# Design review: a minibinder against a STAS/SEC14 domain-containing protein

Target sequence, from a STAS/SEC14 domain-containing protein of Myxococcota: MTRHSGGPDPNQQVCFALVEAVDTSQRPLVRITLEPTPTLESFDQIFAEVELELARRESICVLADAEQTTRIDLAHVKRFAEFGETNHKMLEAYVRALAFVVPSAMVRGALKVAFQLKPPPHPFSVCKTRDEAEAYLQPFISILA

Starting binder sequence, 63 residues: NEEDEKQFRLLKRLVREEIEEFREEGGSTEEIKEFLEFLLVFLKVNGFSDRFIKYVEDKLKEV

The two are predicted to dock like this:
Amino acid sequence: MTRHSGGPDPNQQVCFALVEAVDTSQRPLVRITLEPTPTLESFDQIFAEVELELARRESICVLADAEQTTRIDLAHVKRFAEFGETNHKMLEAYVRALAFVVPSAMVRGALKVAFQLKPPPHPFSVCKTRDEAEAYLQPFISILA
Amino acid sequence: NEEDEKQFRLLKRLVREEIEEFREEGGSTEEIKEFLEFLLVFLKVNGFSDRFIKYVEDKLKEV
Repeated sequence: MTRHSGGPDPNQQVCFALVEAVDTSQRPLVRITLEPTPTLESFDQIFAEVELELARRESICVLADAEQTTRIDLAHVKRFAEFGETNHKMLEAYVRALAFVVPSAMVRGALKVAFQLKPPPHPFSVCKTRDEAEAYLQPFISILA
Repeated sequence: NEEDEKQFRLLKRLVREEIEEFREEGGSTEEIKEFLEFLLVFLKVNGFSDRFIKYVEDKLKEV
């Protein structure tokens, strides 16, 4: 929420403002948390932050958490594809592994098919839970330590 | 051409395998539709040829 017009209660603003989409506090692990219904603007903000992280030219592992996400439109899928094309070389060079957290078995199945047709430039896993995603990433994180 | 044909055979195999697995595990018609709809969006966005899109659309009609 980028704007309040009625002089809001600081506690209300603190609760919303503490939801960070891209969390880099645990490098080399970068955590991305998607909203239930992301806007194109929120996607662009996430991508811009990831581009800044890639510009550091330091290897990372990414946990992309879509557990709360209930809807992604065609426009979001297109923006994700464009991001991957634009940043293909940087992703290949600096993302050691990526794990998606997707609780829907159907969406996970679709992602598995999609990535066999168009593989990302790095190792990846599509996981049901955060624990599975963290377990997948752990060996890659350990190598970077 | 050759890569496109290889990818199309892979798409058909993977879609059939995923649908069979979903049904064996008790997956609902709505869940299978969600899988196909997501895949359809992916194919369109990534510029796969019409035969890929039509295959998934036909599968969606069968469900």

The site was a largely hydrophobic surface built around the target helix running from A105 to L117. M106 lay near one end, the small residues G109 and A110 sat beside V113 in the middle, and Q116, L117 and the loop residue K118 marked the other end. A neighboring target helix contributed L74, V77, K78 and A81.

In the starting design, binder helix 1 laid L10, L11 and L14 along the target's V113 to L117 stretch. Binder helix 2 placed F35, F38 and F42 against the same target helix, while V41 and V45 reached the neighboring one. All structures and outcomes described here were computed predictions, not measurements.

## The edges of the interface

Step 1 made I32N and E34D, both early in binder helix 2, and the pair underperformed the starting design in silico. Binder E34 had rested against target M106 and V107, and the shorter aspartate kept no stable contact. Position 32 only grazed target M106 with either side chain. Lost reach at 34 or lost hydrophobic character at 32 could have been responsible, and the starting design remained the running best.

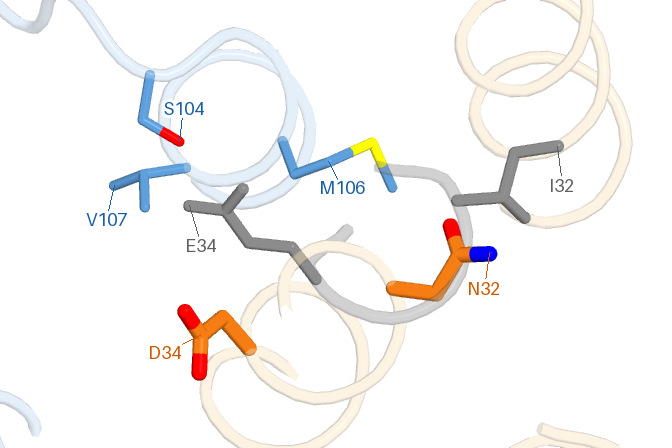
E34D and I32N near target S104, M106 and V107, with old side chains in gray, new ones in orange and target residues in blue. Here and below, any dashes link polar atoms that lie close in one sampled model; the discussion ignores those that don't recur across predictions.

Step 2, Q7L in helix 1, made no appreciable difference to the calculation and was not kept. The glutamine had formed a hydrogen bond to the backbone of target L117, whereas leucine made a nonpolar contact with that residue. Binder V45 also lost touch with target L74. The hydrogen bond appeared to be replaceable.

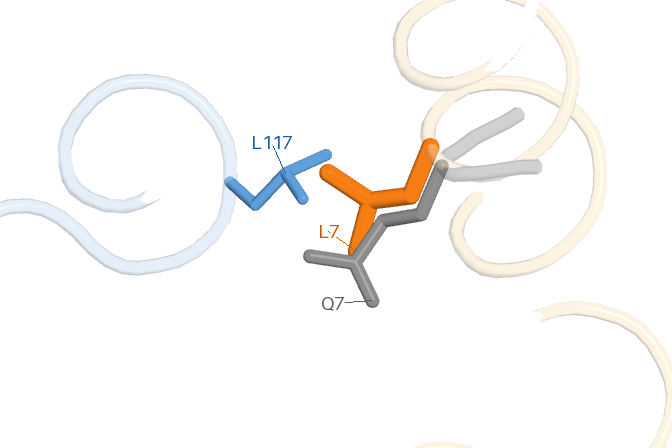
Q7L beside target L117.

In step 3, N46E at the end of helix 2 came out level with the running best. A salt bridge to target K118 replaced the asparagine's hydrogen bond and packing, and binder F42 and F48 also came into contact with that lysine. Charge pairs near solvent often gain little over the cost of shedding water, which may explain the result. The edit was dropped.

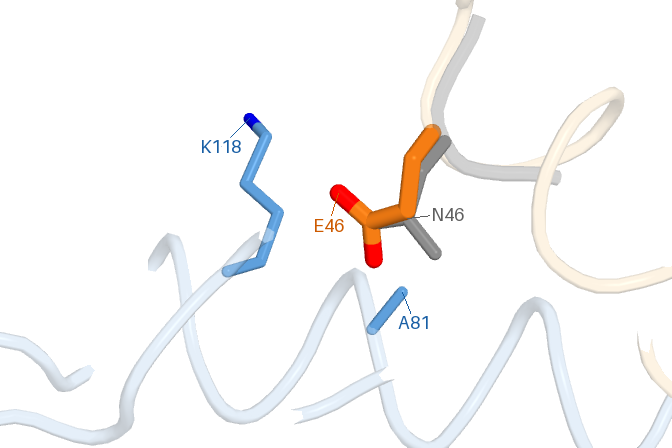
N46E with target A81 and K118.

## Along the central target helix

Step 4 combined L11V and L14Q in helix 1 and was strongly disfavored by the calculation. Binder V11 still met target L117, and Q14 still met V113 and Q116. Binder Q7 and E18 even gained packing, against target L117 and G109 respectively, so the contacts did not explain the loss. A smaller side chain at 11 or a polar one at 14 may have made the nonpolar face less snug. Both leucines stayed.

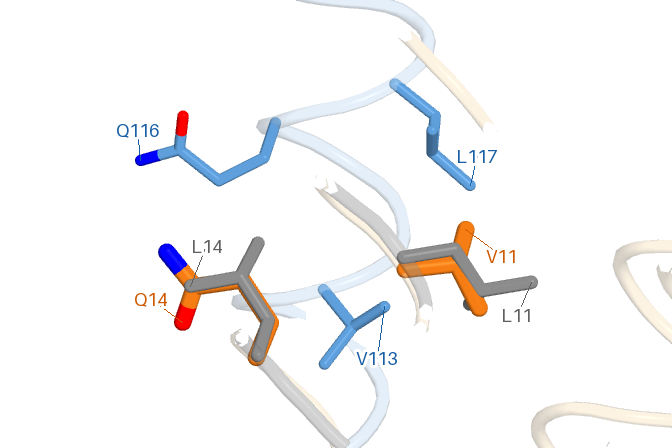
L14Q and L11V against target V113, Q116 and L117.

E34M and L39Y, made together on helix 2 in step 5, were expected to hurt greatly and were discarded. Binder E34 had contacted target M106 and V107, and L39 had contacted V113, but the edited binder could not be placed reliably on the target. A bulky tyrosine may have crowded the interface, although there were no trustworthy new contacts to support this, and neither edit was isolated.

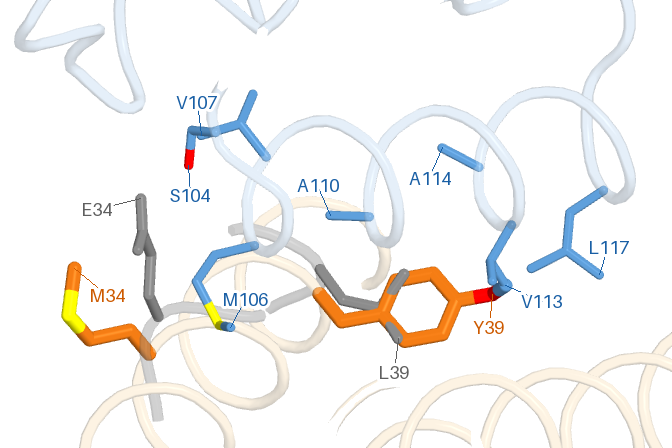
L39Y and E34M with target residues including M106, V107, A110 and V113.

Step 6 introduced F35L and F38Q in the middle of helix 2, and the design underperformed by a wide margin in silico. Binder F35 had spanned target M106, G109, A110 and V113, and leucine fell short of V113. Binder F38 had nestled against target V107, A110 and L111, whereas glutamine only brushed I72 and A110. Removing both rings probably left this nonpolar surface poorly covered. Neither edit was retained.

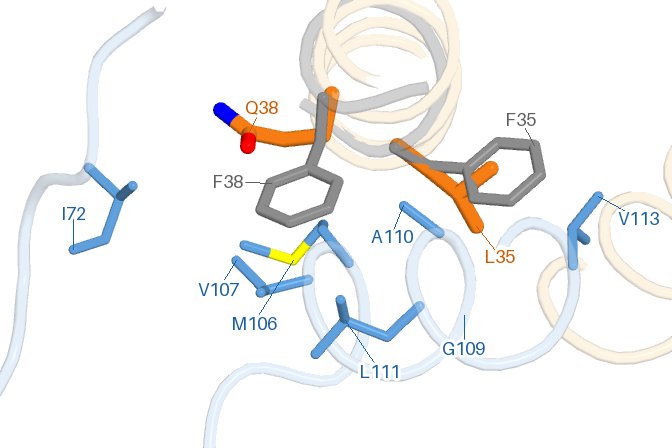
F35L and F38Q with target I72, M106, V107, G109, A110, L111 and V113.

Step 7 made F35L alone, which was computed to be highly unfavorable and was rejected. Leucine held target M106 and A110 but lost G109 and V113. Binder E18 picked up those residues without rescuing the design, F38 traded target L111 for V77, and V45 lost L74 and V77. Glycine and alanine leave a shallow patch on a helix, and a flat phenyl ring plausibly covered it better than a branched side chain.

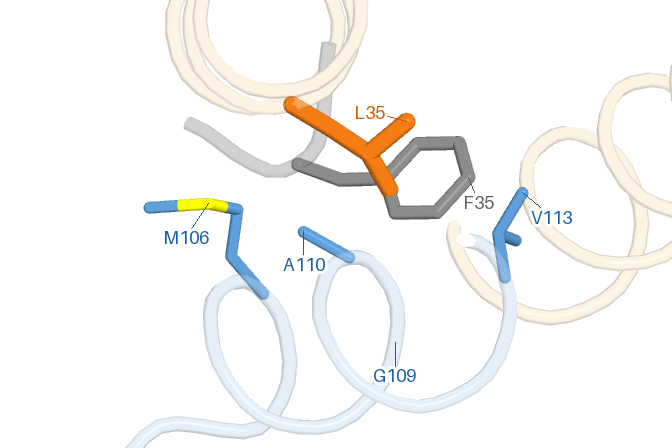
F35L over target M106, G109, A110 and V113.

The calculation disfavored I32Y, the helix 2 edit of step 8, so isoleucine stayed. Its glancing contact with target M106 disappeared with tyrosine, while binder E18 gained target G109 and V45 lost L74. Since position 32 hardly engaged the target, isoleucine may have mattered for the binder's own packing, a reading also consistent with the asparagine in step 1.

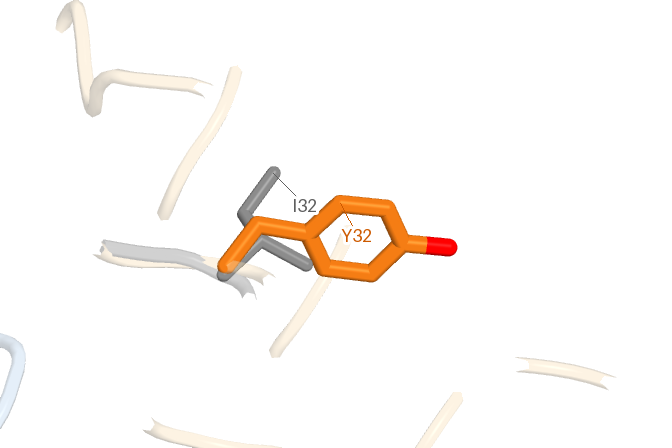
I32Y, with the old binder laid onto the new pose and no target residue close enough to be drawn.

Step 9 paired E18Y in helix 1 with F35W in helix 2 and was expected to hurt substantially. Binder Y18 settled against target G109, which the glutamate had only skimmed. W35 retained target M106, A110 and V113 but lost G109, and binder V45 lost target L74. The larger indole may have fitted the shallow patch less well than phenylalanine, or the two new rings may have competed for room. The starting design remained the running best.

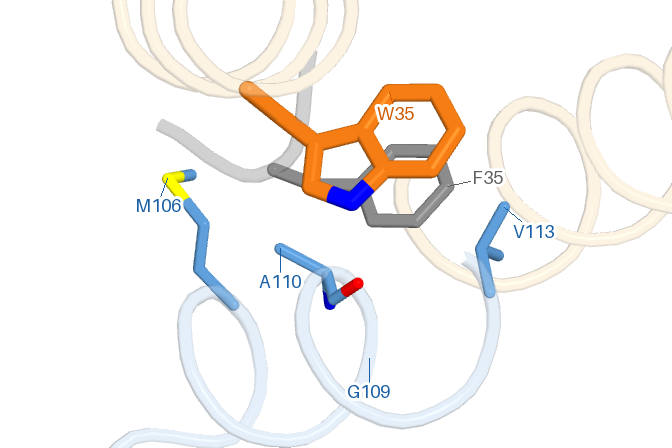
F35W over target M106, G109, A110 and V113.

## The binder loop and the space between the target helices

Step 10, G27Y in the loop joining binder helices 1 and 2, outperformed the running best in silico. Glycine had made no lasting contact with the target, whereas tyrosine lay against A105 and M106. The ring probably helped by extending the interface over this nonpolar end of the target helix, even though binder F42 lost its contact with target L117. G27Y was carried forward.

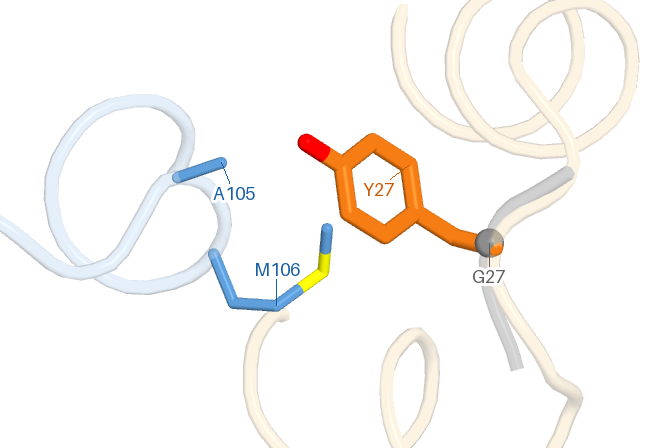
G27Y beside target A105 and M106.

Step 11 added F42M and N46Y in the later part of helix 2, and the calculation favored the pair. Binder F42 had by then touched only target A114, while methionine reached L111, A114 and F115. Y46 gave up the asparagine's hydrogen bond to target K118 but stayed against that residue and also reached A81. In addition, binder F38 gained target V77 and L39 gained A110.

The flexible methionine may have entered a recess that a rigid ring could not, with the tyrosine bridging to the neighboring target helix. Neither edit could be credited separately. Both joined G27Y in the running best.

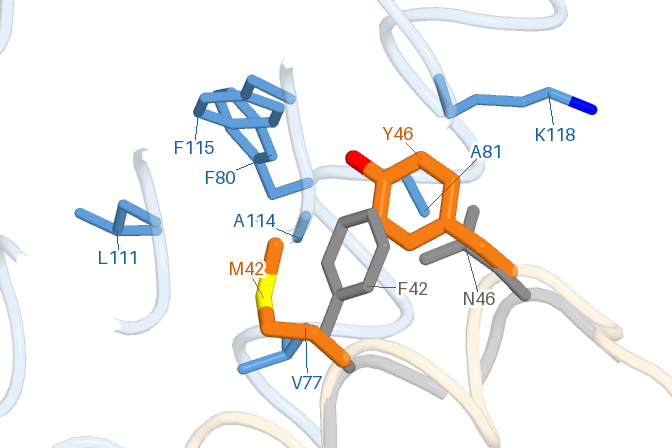
F42M and N46Y among target V77, F80, A81, L111, A114, F115 and K118.

## The central helix and its flanks

In step 12, L10Y in helix 1 and F35L in helix 2 were together computed to be unfavorable and were not adopted. Binder Y10 kept the leucine's contact with target L117 and added packing and a hydrogen bond to Q116. L35 again failed to reach target V113, and binder F38 lost L111. Step 7 made F35L the likelier cause, leaving the value of L10Y unresolved.

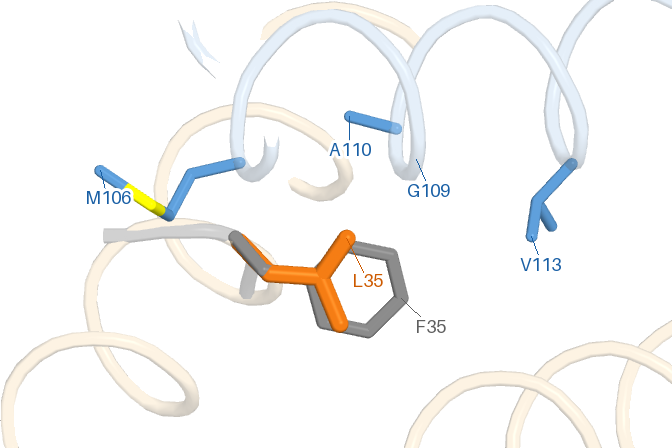
F35L with target M106, G109, A110 and V113.

Step 13 made L14G and E18Y, a turn apart on helix 1, with essentially no computed change. Binder L14 had lain against target V113 and Q116, and glycine kept only a faint contact with V113. Y18 covered target G109, K112 and V113, where glutamate had merely brushed G109 and V113. Binder F52 also took over from L10 in touching target L117. The tyrosine may have compensated for the missing leucine, or L14 may have been dispensable. The running best was unchanged.

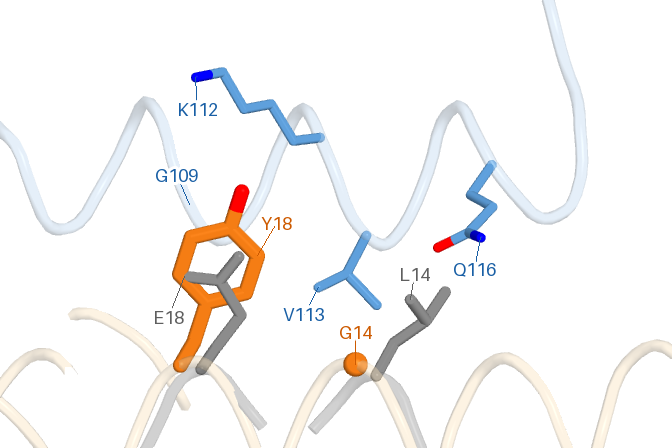
E18Y and L14G along target G109, K112, V113 and Q116.

E31D, near the start of helix 2, was neutral in silico in step 14 and was left out. Both acidic side chains leaned on target M106, suggesting that this contact did not depend on the extra length of glutamate.

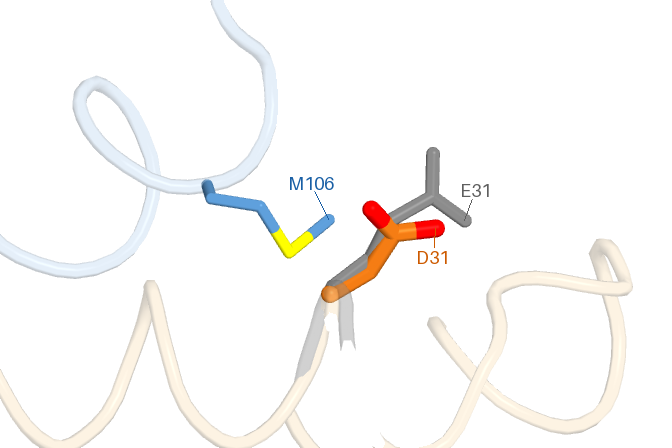
E31D beside target M106.

Step 15 repeated Q7L on the updated running best, where it was expected neither to help nor to hurt. As in step 2, nonpolar contact with target L117 replaced the hydrogen bond to its backbone, apparently an even exchange. Glutamine stayed.

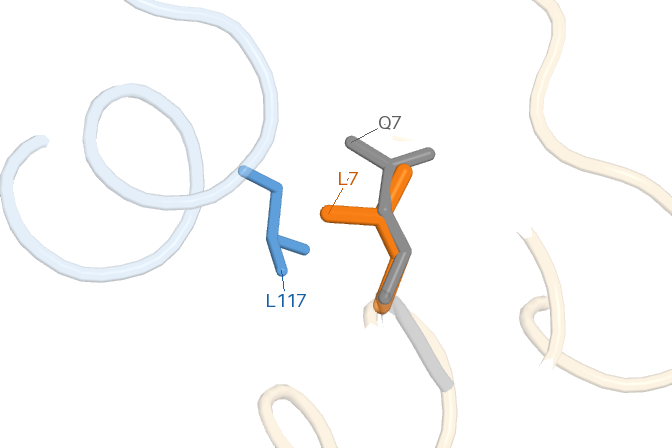
Q7L next to target L117.

Step 16 combined R23Q, late in helix 1, with E31D, and the calculation showed no real preference. Neither arginine nor glutamine at binder position 23 engaged the target consistently, and D31 preserved the contact with target M106. The positive charge at 23 seemed to matter little, and neither edit was taken up.

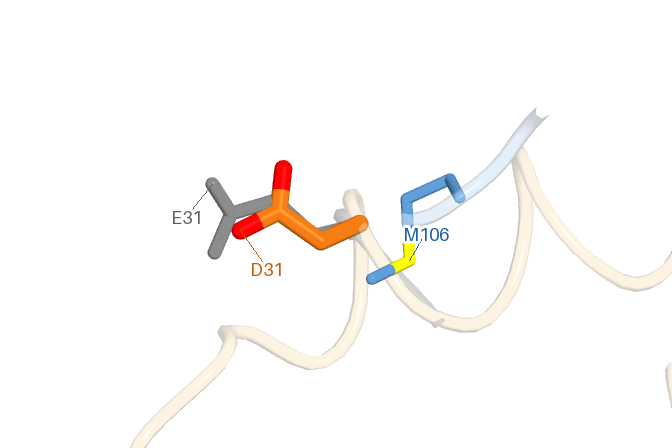
E31D with target M106.

Step 17 brought together Q7L and E18Y on helix 1 and performed about as well as the running best in silico, so it was not kept. Binder L7 again exchanged a hydrogen bond for packing at target L117, and Y18 replaced the glutamate's light contacts with fuller ones at G109, K112 and V113. Since Q7L alone had been neutral, the tyrosine's added coverage appeared to bring little benefit.

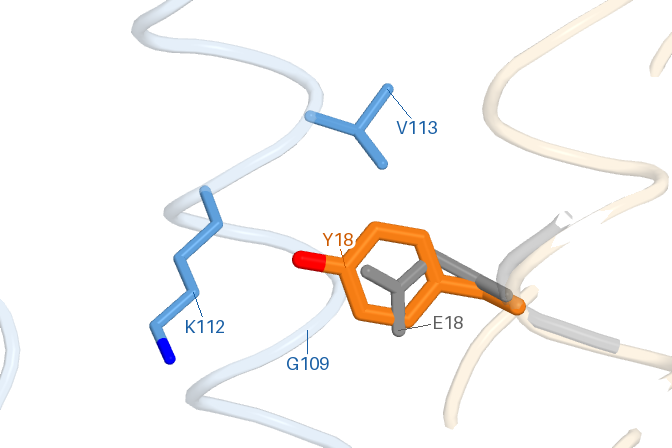
E18Y against target G109, K112 and V113.

## The whole interface

The best design overall carried G27Y, F42M and N46Y. It far outperformed the starting design in silico, and its interface was predicted with confidence.

Final binder sequence: NEEDEKQFRLLKRLVREEIEEFREEGYSTEEIKEFLEFLLVMLKVYGFSDRFIKYVEDKLKEV

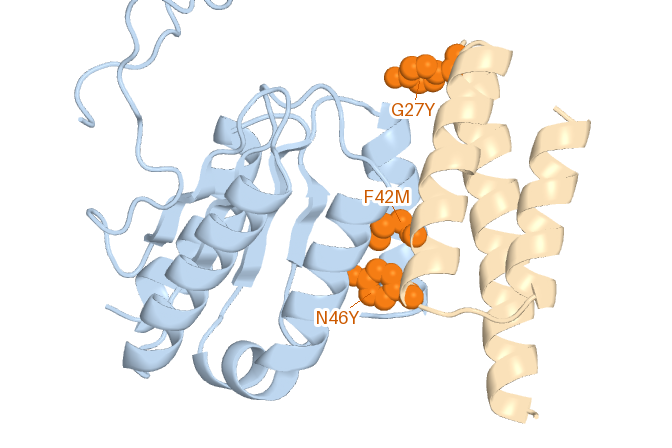
The final complex, with the target in pale blue, the binder in pale orange and the side chains changed by G27Y, F42M and N46Y as orange spheres.

The predictions favored a hydrophobic face on binder helix 2, with the clearest preference at F35. Phenylalanine reached both G109 and V113 on the target, which neither leucine nor tryptophan managed. Binder F38 and L39 continued this face across target A110 and its neighbors, although each was changed only alongside another edit. V41 and V45, which were never varied, met target L74 and V77, and the helix 1 leucines covered V113, Q116 and L117.

The computed gains came from extending that face: a tyrosine at binder position 27 over target A105 and M106, and the combination of a flexible nonpolar side chain at 42 with an aromatic one at 46, reaching target F115 and A81. Binder positions 7, 23 and 31 tolerated the replacements tried, and neither a salt bridge from position 46 nor a ring at 18 showed a predicted advantage.

The predictions argued against replacing binder F35 or I32 and, less certainly because the edits came in pairs, against changing E34, making F38 polar, enlarging L39, or combining a smaller residue at 11 with a polar one at 14. What they favored was an intact, phenylalanine-centered nonpolar core with added packing at both ends of the central target helix.